Side-chain changes in a nanobody designed against a Variovorax peptidase-domain protein

The target was a peptidase S24/S26A/S26B/S26C domain-containing protein from an unclassified Variovorax.

Target sequence, possibly a single domain of the protein: MEGAMNYPISMFRVIDASMTSPDSEAQYSFPEGTVLLVDPNRSVDPGDFVIAKDVDTQQATFKRLAYDGGRWYLRPLNPNFKTVEIDDPKLRIIGRVTEYQCVGRL

Starting nanobody, numbered sequentially rather than by an antibody scheme: QVQLQESGGGLVQPGGSLRLSCIASGRTGEIDLMGWFRQVPGKERTFVSGIDTDSDTTYYVNSVKGRFTISRDRAKNTVYLQMNSLKPEDTAVYYCAAVRNRRLKDYWGQGTQVTVSS

Computed backbone of the complex, before any changes:
């Protein structure tokens, strides 16, 4: 799986409320329907927004990456959702979110 | 699988217009997002515009808002990019993309060249 295939950027539509912050003062909130641009070839650091894939379900999920106490976590912005430790090989980061675009409907 | 075929590129003067088309074929019923990216040689492919295939909600990079319009003909499985008020910096290869959201699996066309020069 190879370098030339690593240049296409993908898109991801936010599908749940886990990244919708209930705090109106929050710097970031990504409501359902937000479209993300995802770069599978970009390195990731704590604080970055990432797409991870669950090996068992084959489903992608969007979370914020955190590192604490020698371990890696996927954190929702919505506190009603659970922070999950990245437990290789079951959960893998597959891309860094580099841009987003929200369209609100009233 | 899904195959994408772009058309409509060409050479145009600044201020001109072009309309790109992207026909999707194969197993198209699982596609959640379609859109356009562009690439200048030696640089990363960048987002131009996208459309949600369920809601028809549209998305644009700021540099093209007001000039480009993405639309879709569901019966023809075709996505269009109407490009107006073209500028030399819009010169690029334009790629159509389609995404299955749950699996983050994407498909790409071969690209169509757009050249804007005086």
């Amino acid at each position: 799986m190879e370098g030339a295939m690593n240049y296409p950027i993908s898109m991801f539509r936010v599908i749940d409320a886990s990244m919708t912050s209930p705090d109106s003062e929050a710097q970031y909130s990504f409501p359902e329907g937000t479209v993300l641009l995802v770069d599978p070839n970009r390195s990731v650091d704590p604080g970055d927004f990432v797409i991870a894939k669950d090996v068992d379900t084959q489903q992608a999920t969007f979370k914020r990456l955190a590192y604490d106490g020698g371990r890696w976590y996927l954190r929702p912005l919505n506190p009603n959702f659970k922070t999950v430790e990245i437990d290789d090989p079951k959960l893998r980061i597959i891309g860094r979110v580099t841009e987003y675009q929200c369209v609100g409907r009233l | 699988q899904v195959q994408l075929q772009e058309s409509g590129g060409g050479l145009v003067q600044p201020g001109g217009s072009l309309r790109l088309s992207c026909i999707a074929s194969g197993r198209t019923g699982e596609i959640d997002l379609m859109g356009w990216f562009r690439q200048v040689p030696g640089k990363e492919r960048t987002f131009v515009s996208g459309i949600d295939t369920d809601s028809d909600t549209t998305y644009y990079v700021n540099s093209v808002k007001g000039r480009f319009t993405i639309s879709r003909d569901r019966a023809k499985n075709t996505v269009y990019l109407q490009m107006n008020s073209l500028k030399p910096e819009d010169t690029a290869v334009y790629y159509c993309a389609a995404v299955r959201n749950r699996r983050l699996k994407d498909y790409w066309g071969q690209g169509t060249q757009v050249t804007v020069s005086s």

All structures and outcomes described here were computed, and none was measured experimentally.

1. The starting design served as the first template, in which Leu33 was changed to Gly and Asp106 to Ser. In silico, affinity declined sharply. Leu33, in CDR1, had rested against the target's Met11, Phe12 and Arg13, and Asp106, in CDR3, against its Ser10. The variant could not be placed reliably on the target. Glycine removes a hydrophobic side chain entirely, but this step alone could not separate the two changes.

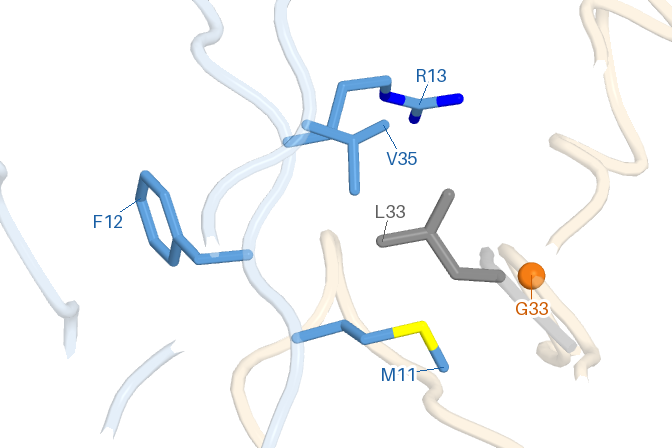
Leu33 to Gly near target Met11, Phe12, Arg13 and Val35, with the variant laid onto the template's pose (old side chain gray, new orange, target residues blue). Dashes in these pictures mark polar contacts in a single prediction; some don't hold up in repeat predictions, and the text doesn't count them.

2. Asp106 was changed to Ser by itself, which seemed to do little to predicted binding. The serine hydroxyl made a hydrogen bond to the target's Ser10 in place of the aspartate's close contact, apparently an even trade. The template was retained, and Gly33 became the likely cause of the loss in step 1.

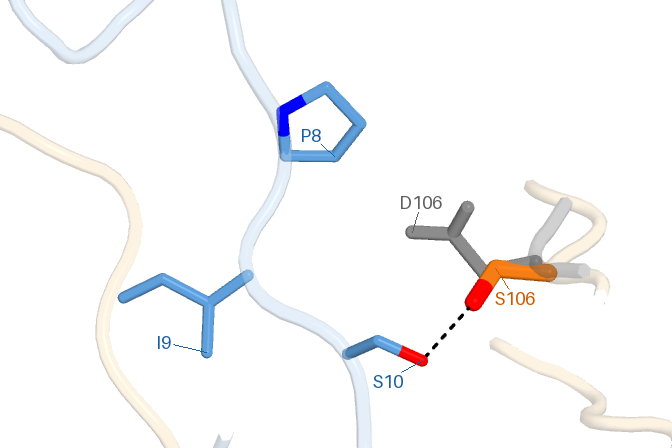
Asp106 to Ser, with target Pro8, Ile9 and Ser10.

3. Leu33 to Trp was combined with Leu104 to Lys. The predicted effect on target engagement was a large reduction, and no dependable pose emerged. Leu104, in CDR3, had occupied a mostly hydrophobic patch formed by the target's Ser10, Phe12, Ile51 and Ile94, where a charged lysine would be costly to bury. Tryptophan may also have been too bulky at position 33, and either change could have been responsible.

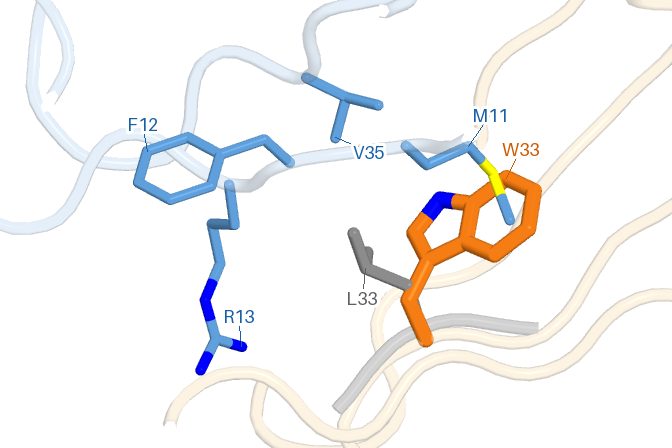
Leu33 to Trp, laid onto the template's pose, with target Met11, Phe12, Arg13 and Val35.

4. When Val99 to Pro was introduced into CDR3, modelled binding was weakened. Valine had lain against the target's Met11, whereas the variant's position was uncertain. Proline restricts the backbone and lacks an amide hydrogen, so it may have distorted the base of the loop.

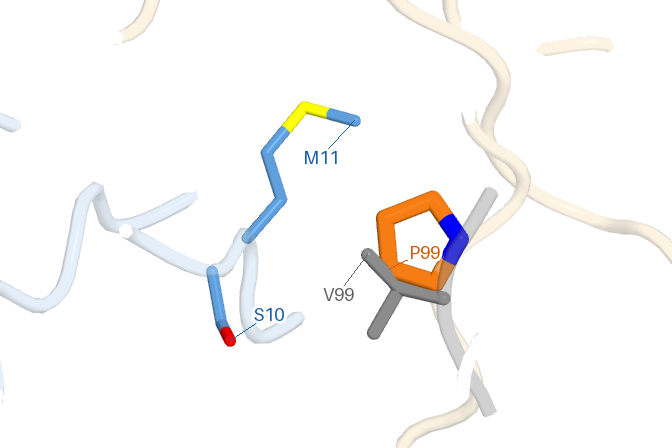
Val99 to Pro, with target Ser10 and Met11.

5. Ala97 to Val and Asn101 to Tyr were made together in CDR3. Computed affinity fell below that of the template, and the binding mode was unresolved. Ala97 had only grazed the target's Met11, while Asn101 had contacted its Phe12 and Arg13 and hydrogen-bonded to the Arg13 backbone. Tyrosine would be unlikely to reproduce that short polar link, although the valine may also have contributed.

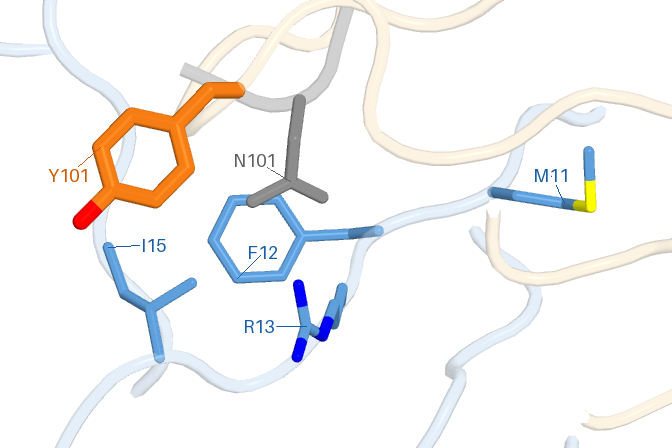
Asn101 to Tyr, with target Met11, Phe12, Arg13 and Ile15.

6. Tyr59 to Trp, paired with Ala97 to Arg, seemed to hurt predicted binding badly. Tyr59, in CDR2, had lain across the target's Val35, Gln101 and Val103 and hydrogen-bonded to the backbone of its Gly33. No credible complex was obtained for the variant. The larger ring may have fitted poorly, or arginine may have crowded the nonpolar space near target Met11.

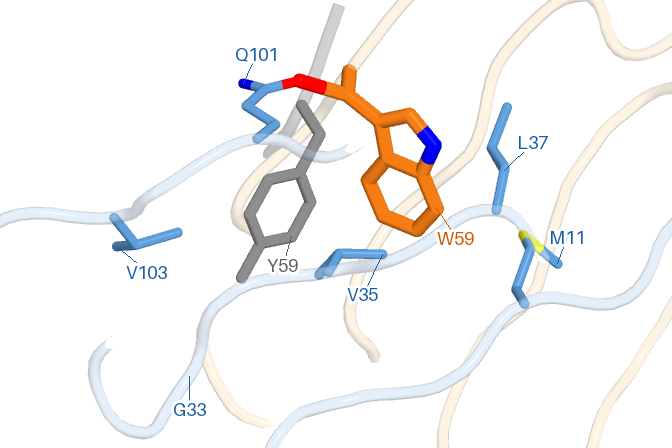
Tyr59 to Trp, with target Met11, Gly33, Val35, Leu37, Gln101 and Val103.

7. Leu104 was changed to Phe, and predicted engagement of the target improved. The ring kept leucine's contacts with the target's Ser10, Phe12, Ile51 and Ile94 and also reached Val38, while the binder's framework Phe37 gained contact with Ser10. The aromatic side chain probably filled the hydrophobic patch more completely. This variant became the template.

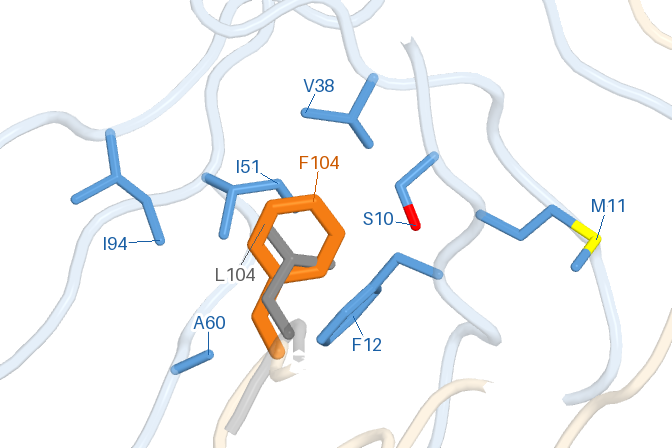
Leu104 to Phe, with target Ser10, Met11, Phe12, Val38, Ile51, Ala60 and Ile94.

8. With Asn101 changed to Ala, modelled binding was weakened. Alanine made no lasting contact with the target, giving up the contacts with Phe12 and Arg13 and the hydrogen bond to the Arg13 backbone. Elsewhere, binder Arg103 lost its backbone hydrogen bond to target Lys53, and binder Asp106 its close contact with Ser10, although CDR1 gained some contact. The asparagine therefore appeared to help seat CDR3 as a whole.

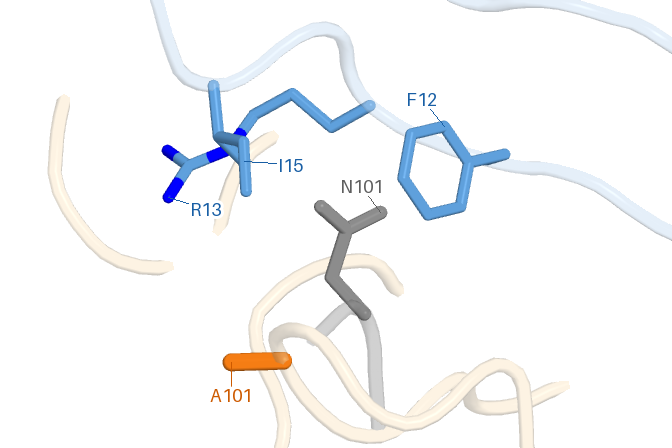
Asn101 to Ala, with target Phe12, Arg13 and Ile15.

9. Arg102 to Glu and Arg103 to Tyr were introduced together in CDR3. In silico, affinity improved over the template. Glu102 kept the backbone pairing with the target's Ala60 and added a hydrogen bond to its Gln59. Tyr103 kept the backbone hydrogen bond to target Lys53 and the contact with Gln58, lost arginine's bond to the backbone of target Thr57, and extended onto Gln59. Removing positive charge near Lys53 may also have helped. Both changes were carried forward, with their separate contributions unknown.

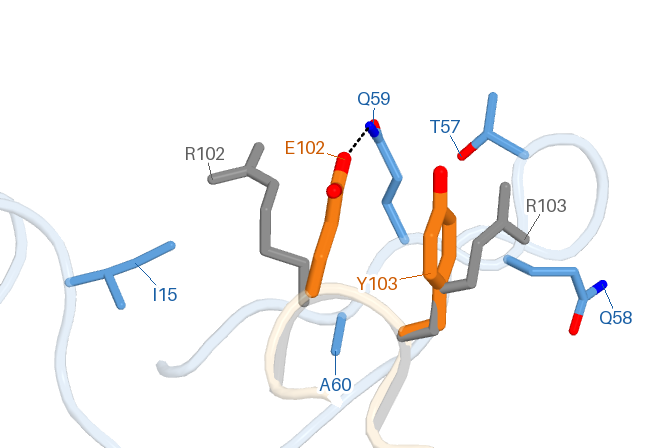
Arg102 to Glu and Arg103 to Tyr, with target Ile15, Thr57, Gln58, Gln59 and Ala60.

10. The change of Val99 to Thr seemed to hurt predicted binding. Threonine has nearly the shape of valine, but it traded the nonpolar contact with the target's Met11 for a hydrogen bond to that residue's backbone. The bond presumably did not repay the cost of taking a hydroxyl out of water.

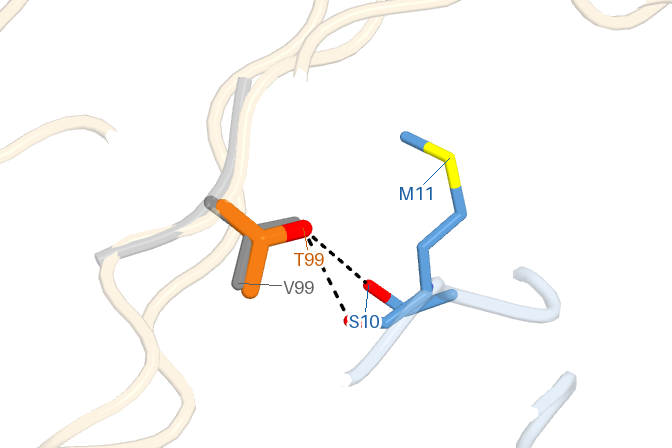
Val99 to Thr, with target Ser10 and Met11.

11. Glu102 to Ala was combined with Asp106 to Asn, and computed engagement was reduced. Alanine preserved the backbone pairing with the target's Ala60 but lost the hydrogen bond to its Gln59. Asn106 still hydrogen-bonded to target Ser10, as Asp106 did in this template, but lay less snugly against it. Either loss could have explained the decline.

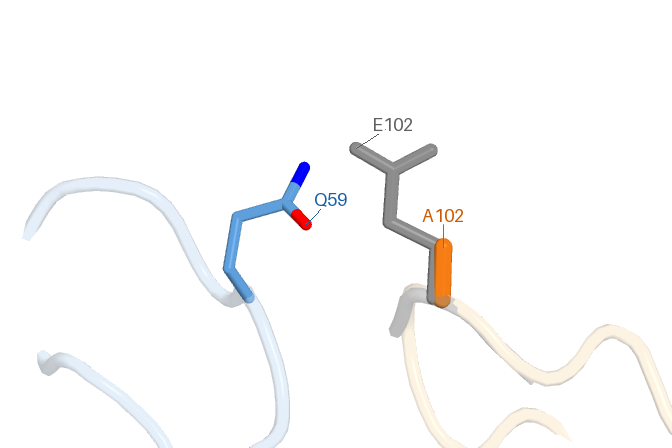
Glu102 to Ala, with target Gln59.

12. When Asp52 to Tyr and Tyr103 to Asp were introduced, modelled binding was greatly weakened, and the nanobody had no well-defined pose. Asp52, in CDR2, had formed a salt bridge with the target's Arg13, which neutral tyrosine cannot make. Aspartate at position 103 lacked the ring that had covered target Gln58 and Gln59. The two effects were not separated.

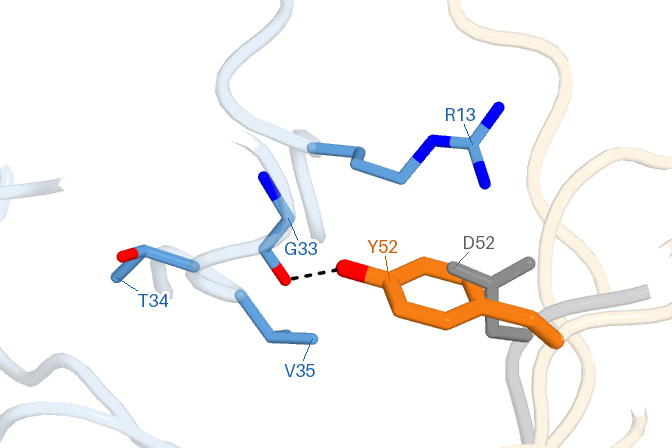
Asp52 to Tyr, with target Arg13, Gly33, Thr34 and Val35.

13. Asn101 was changed to Pro and Glu102 to Gly. Computed affinity dropped steeply, leaving no trustworthy pose. The changes removed the side chains that had engaged the target's Arg13 and Gln59, respectively. A rigid residue beside a very flexible one may also have reshaped the stretch of CDR3 that paired with target Ala60.

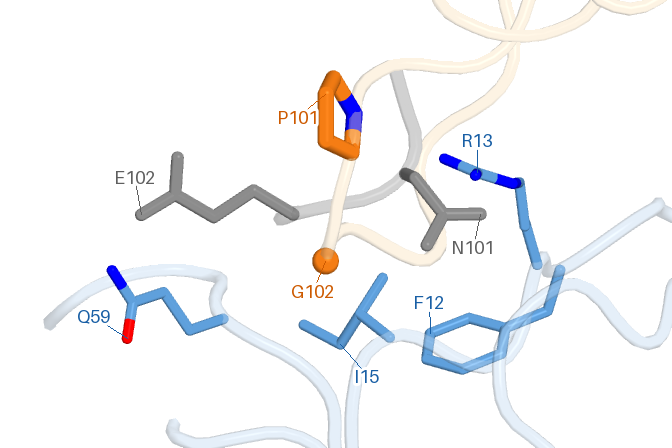
Asn101 to Pro and Glu102 to Gly, with target Phe12, Arg13, Ile15 and Gln59.

14. Thr57 to Asp, together with Val99 to Ile, seemed to help predicted binding. Asp57, in CDR2, retained contact with the target's Val103 and added a salt bridge to its Arg105. Ile99 lay against target Met11 as valine had, offering slightly more nonpolar surface. Both changes suited their surroundings chemically, though neither was tested alone, and both entered the template.

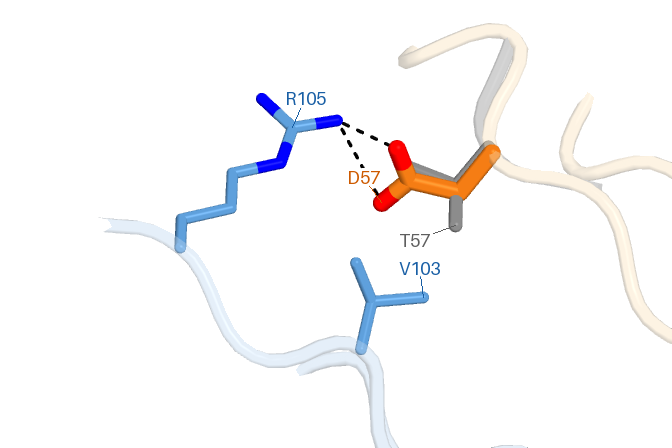
Thr57 to Asp, with target Val103 and Arg105.

15. Phe104 to Ile was paired with Asp106 to Asn. The predicted effect on engagement was a large reduction. Ile104 still touched the target's Phe12, Ile51 and Ile94 and gained Ala60, but no longer reached Ser10 or Val38. Asn106 kept the hydrogen bond to Ser10, while the binder's framework Arg45 lost contact with target Pro8. Poorer filling of the hydrophobic patch was plausible, but asparagine, also present in step 11, could not be excluded.

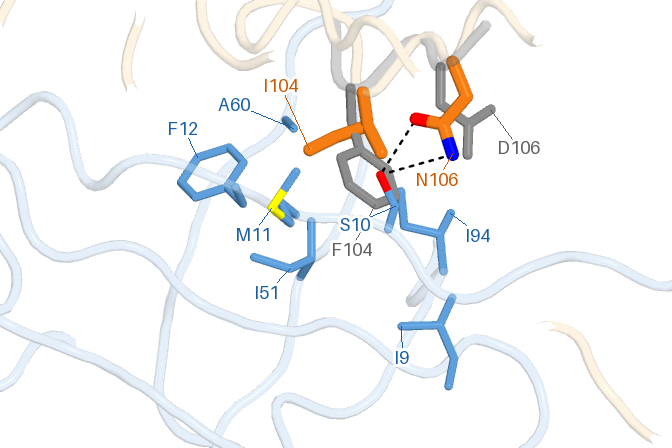
Phe104 to Ile and Asp106 to Asn, with target Ile9, Ser10, Met11, Phe12, Ile51, Ala60 and Ile94.

16. When Asp106 to Thr was introduced, modelled binding improved. Threonine both hydrogen-bonded to the target's Ser10 and fitted closely against it, whereas aspartate in this template supplied only the bond. Its methyl group may have provided what serine lacked in step 2, although the templates differed. The gain came despite binder Tyr59 losing its hydrogen bond to target Gly33, and Thr106 was carried forward.

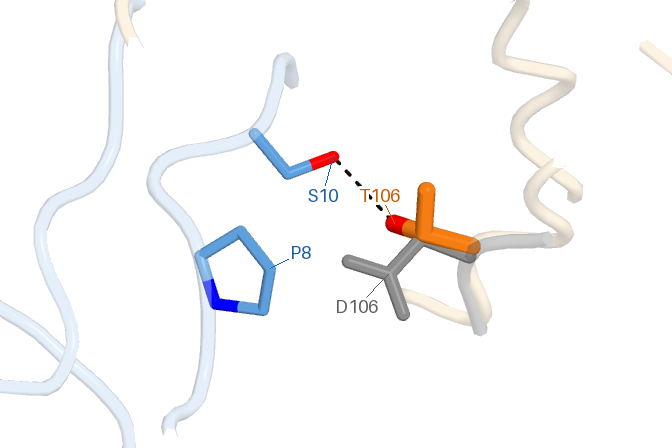
Asp106 to Thr, with target Pro8 and Ser10.

17. Leu33 was changed to Ile, and in silico affinity fell far below that of the template. Isoleucine touched the same target residues as leucine (Met11, Phe12, Arg13 and Val35), and the only loss was the close fit of binder Thr106 against target Ser10. The contacts did not explain so large a decline, though branching nearer the backbone may have spoiled the fit.

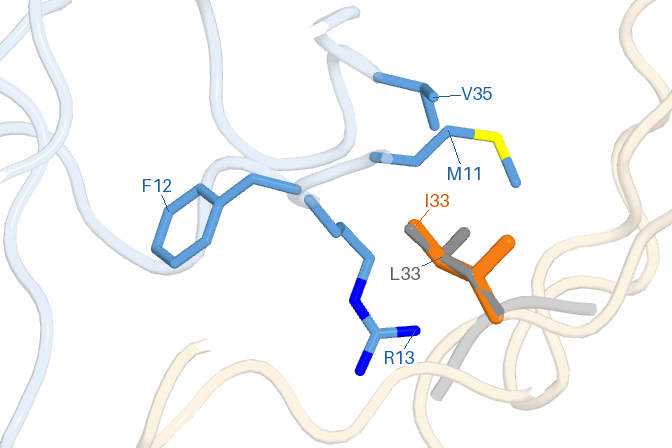
Leu33 to Ile, with target Met11, Phe12, Arg13 and Val35.

18. Returning Phe104 to Leu seemed to hurt predicted binding severely. Leucine retained the target's Phe12 and Ile51 but lost Ser10, Val38 and Ile94. Binder Thr106 also loosened against Ser10, and a new contact between binder Glu102 and target Gln59 did not compensate. As in step 7, the patch appeared to favor the larger aromatic side chain.

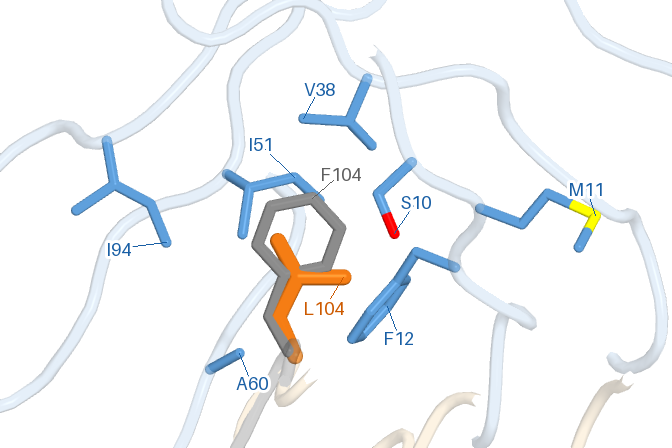
Phe104 to Leu, with target Ser10, Met11, Phe12, Val38, Ile51, Ala60 and Ile94.

The best design overall was the template from step 16, which carried Thr57 to Asp, Val99 to Ile, Arg102 to Glu, Arg103 to Tyr, Leu104 to Phe and Asp106 to Thr. Its interface was modelled with confidence, and its predicted binding far exceeded that of the starting nanobody.

Final sequence: QVQLQESGGGLVQPGGSLRLSCIASGRTGEIDLMGWFRQVPGKERTFVSGIDTDSDDTYYVNSVKGRFTISRDRAKNTVYLQMNSLKPEDTAVYYCAAIRNEYFKTYWGQGTQVTVSS

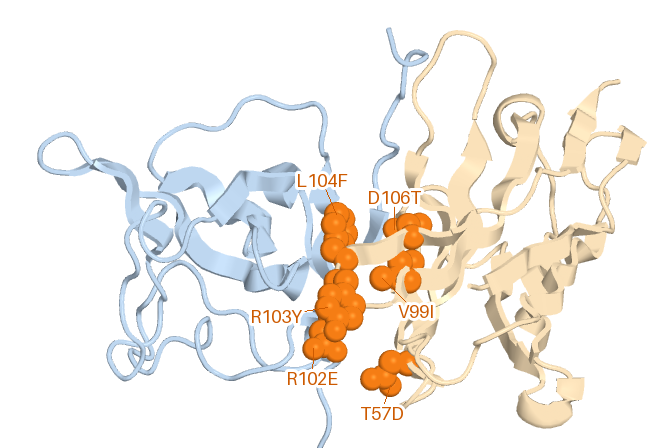
The final complex, with the target in pale blue, the binder in pale orange and the side chains that differ from the start as orange spheres.

Taken together, the predictions favored a binder that covered the target's strand from Ser10 to Arg13 and the hydrophobic surface beside it. The clearest preferences were for leucine at binder position 33, phenylalanine at 104, a nonpolar valine or isoleucine at 99, asparagine at 101 to bond with the Arg13 backbone, and threonine at 106 against Ser10. Framework Phe37 and Phe47, left unchanged throughout, also covered target Met11.

Around this core, the favored design matched the target's arginines with acids, placing Asp32, Asp52 and Asp54 at Arg13 and Asp57 at Arg105. Its Tyr59 lay over target Val35 and Val103, and its Glu102 and Tyr103 engaged target Gln58 and Gln59. These preferences were less certain, since the positions were changed only in pairs or not at all.

The predictions argued against replacing the binder's Leu33, even with its isomer, against smaller aliphatic residues at 104, against proline or threonine at 99, and against removing the amide at 101. On the weaker evidence of paired changes, they also disfavored positive charge at 97 or 104, loss of the acid at 52, and proline or glycine at 101 and 102.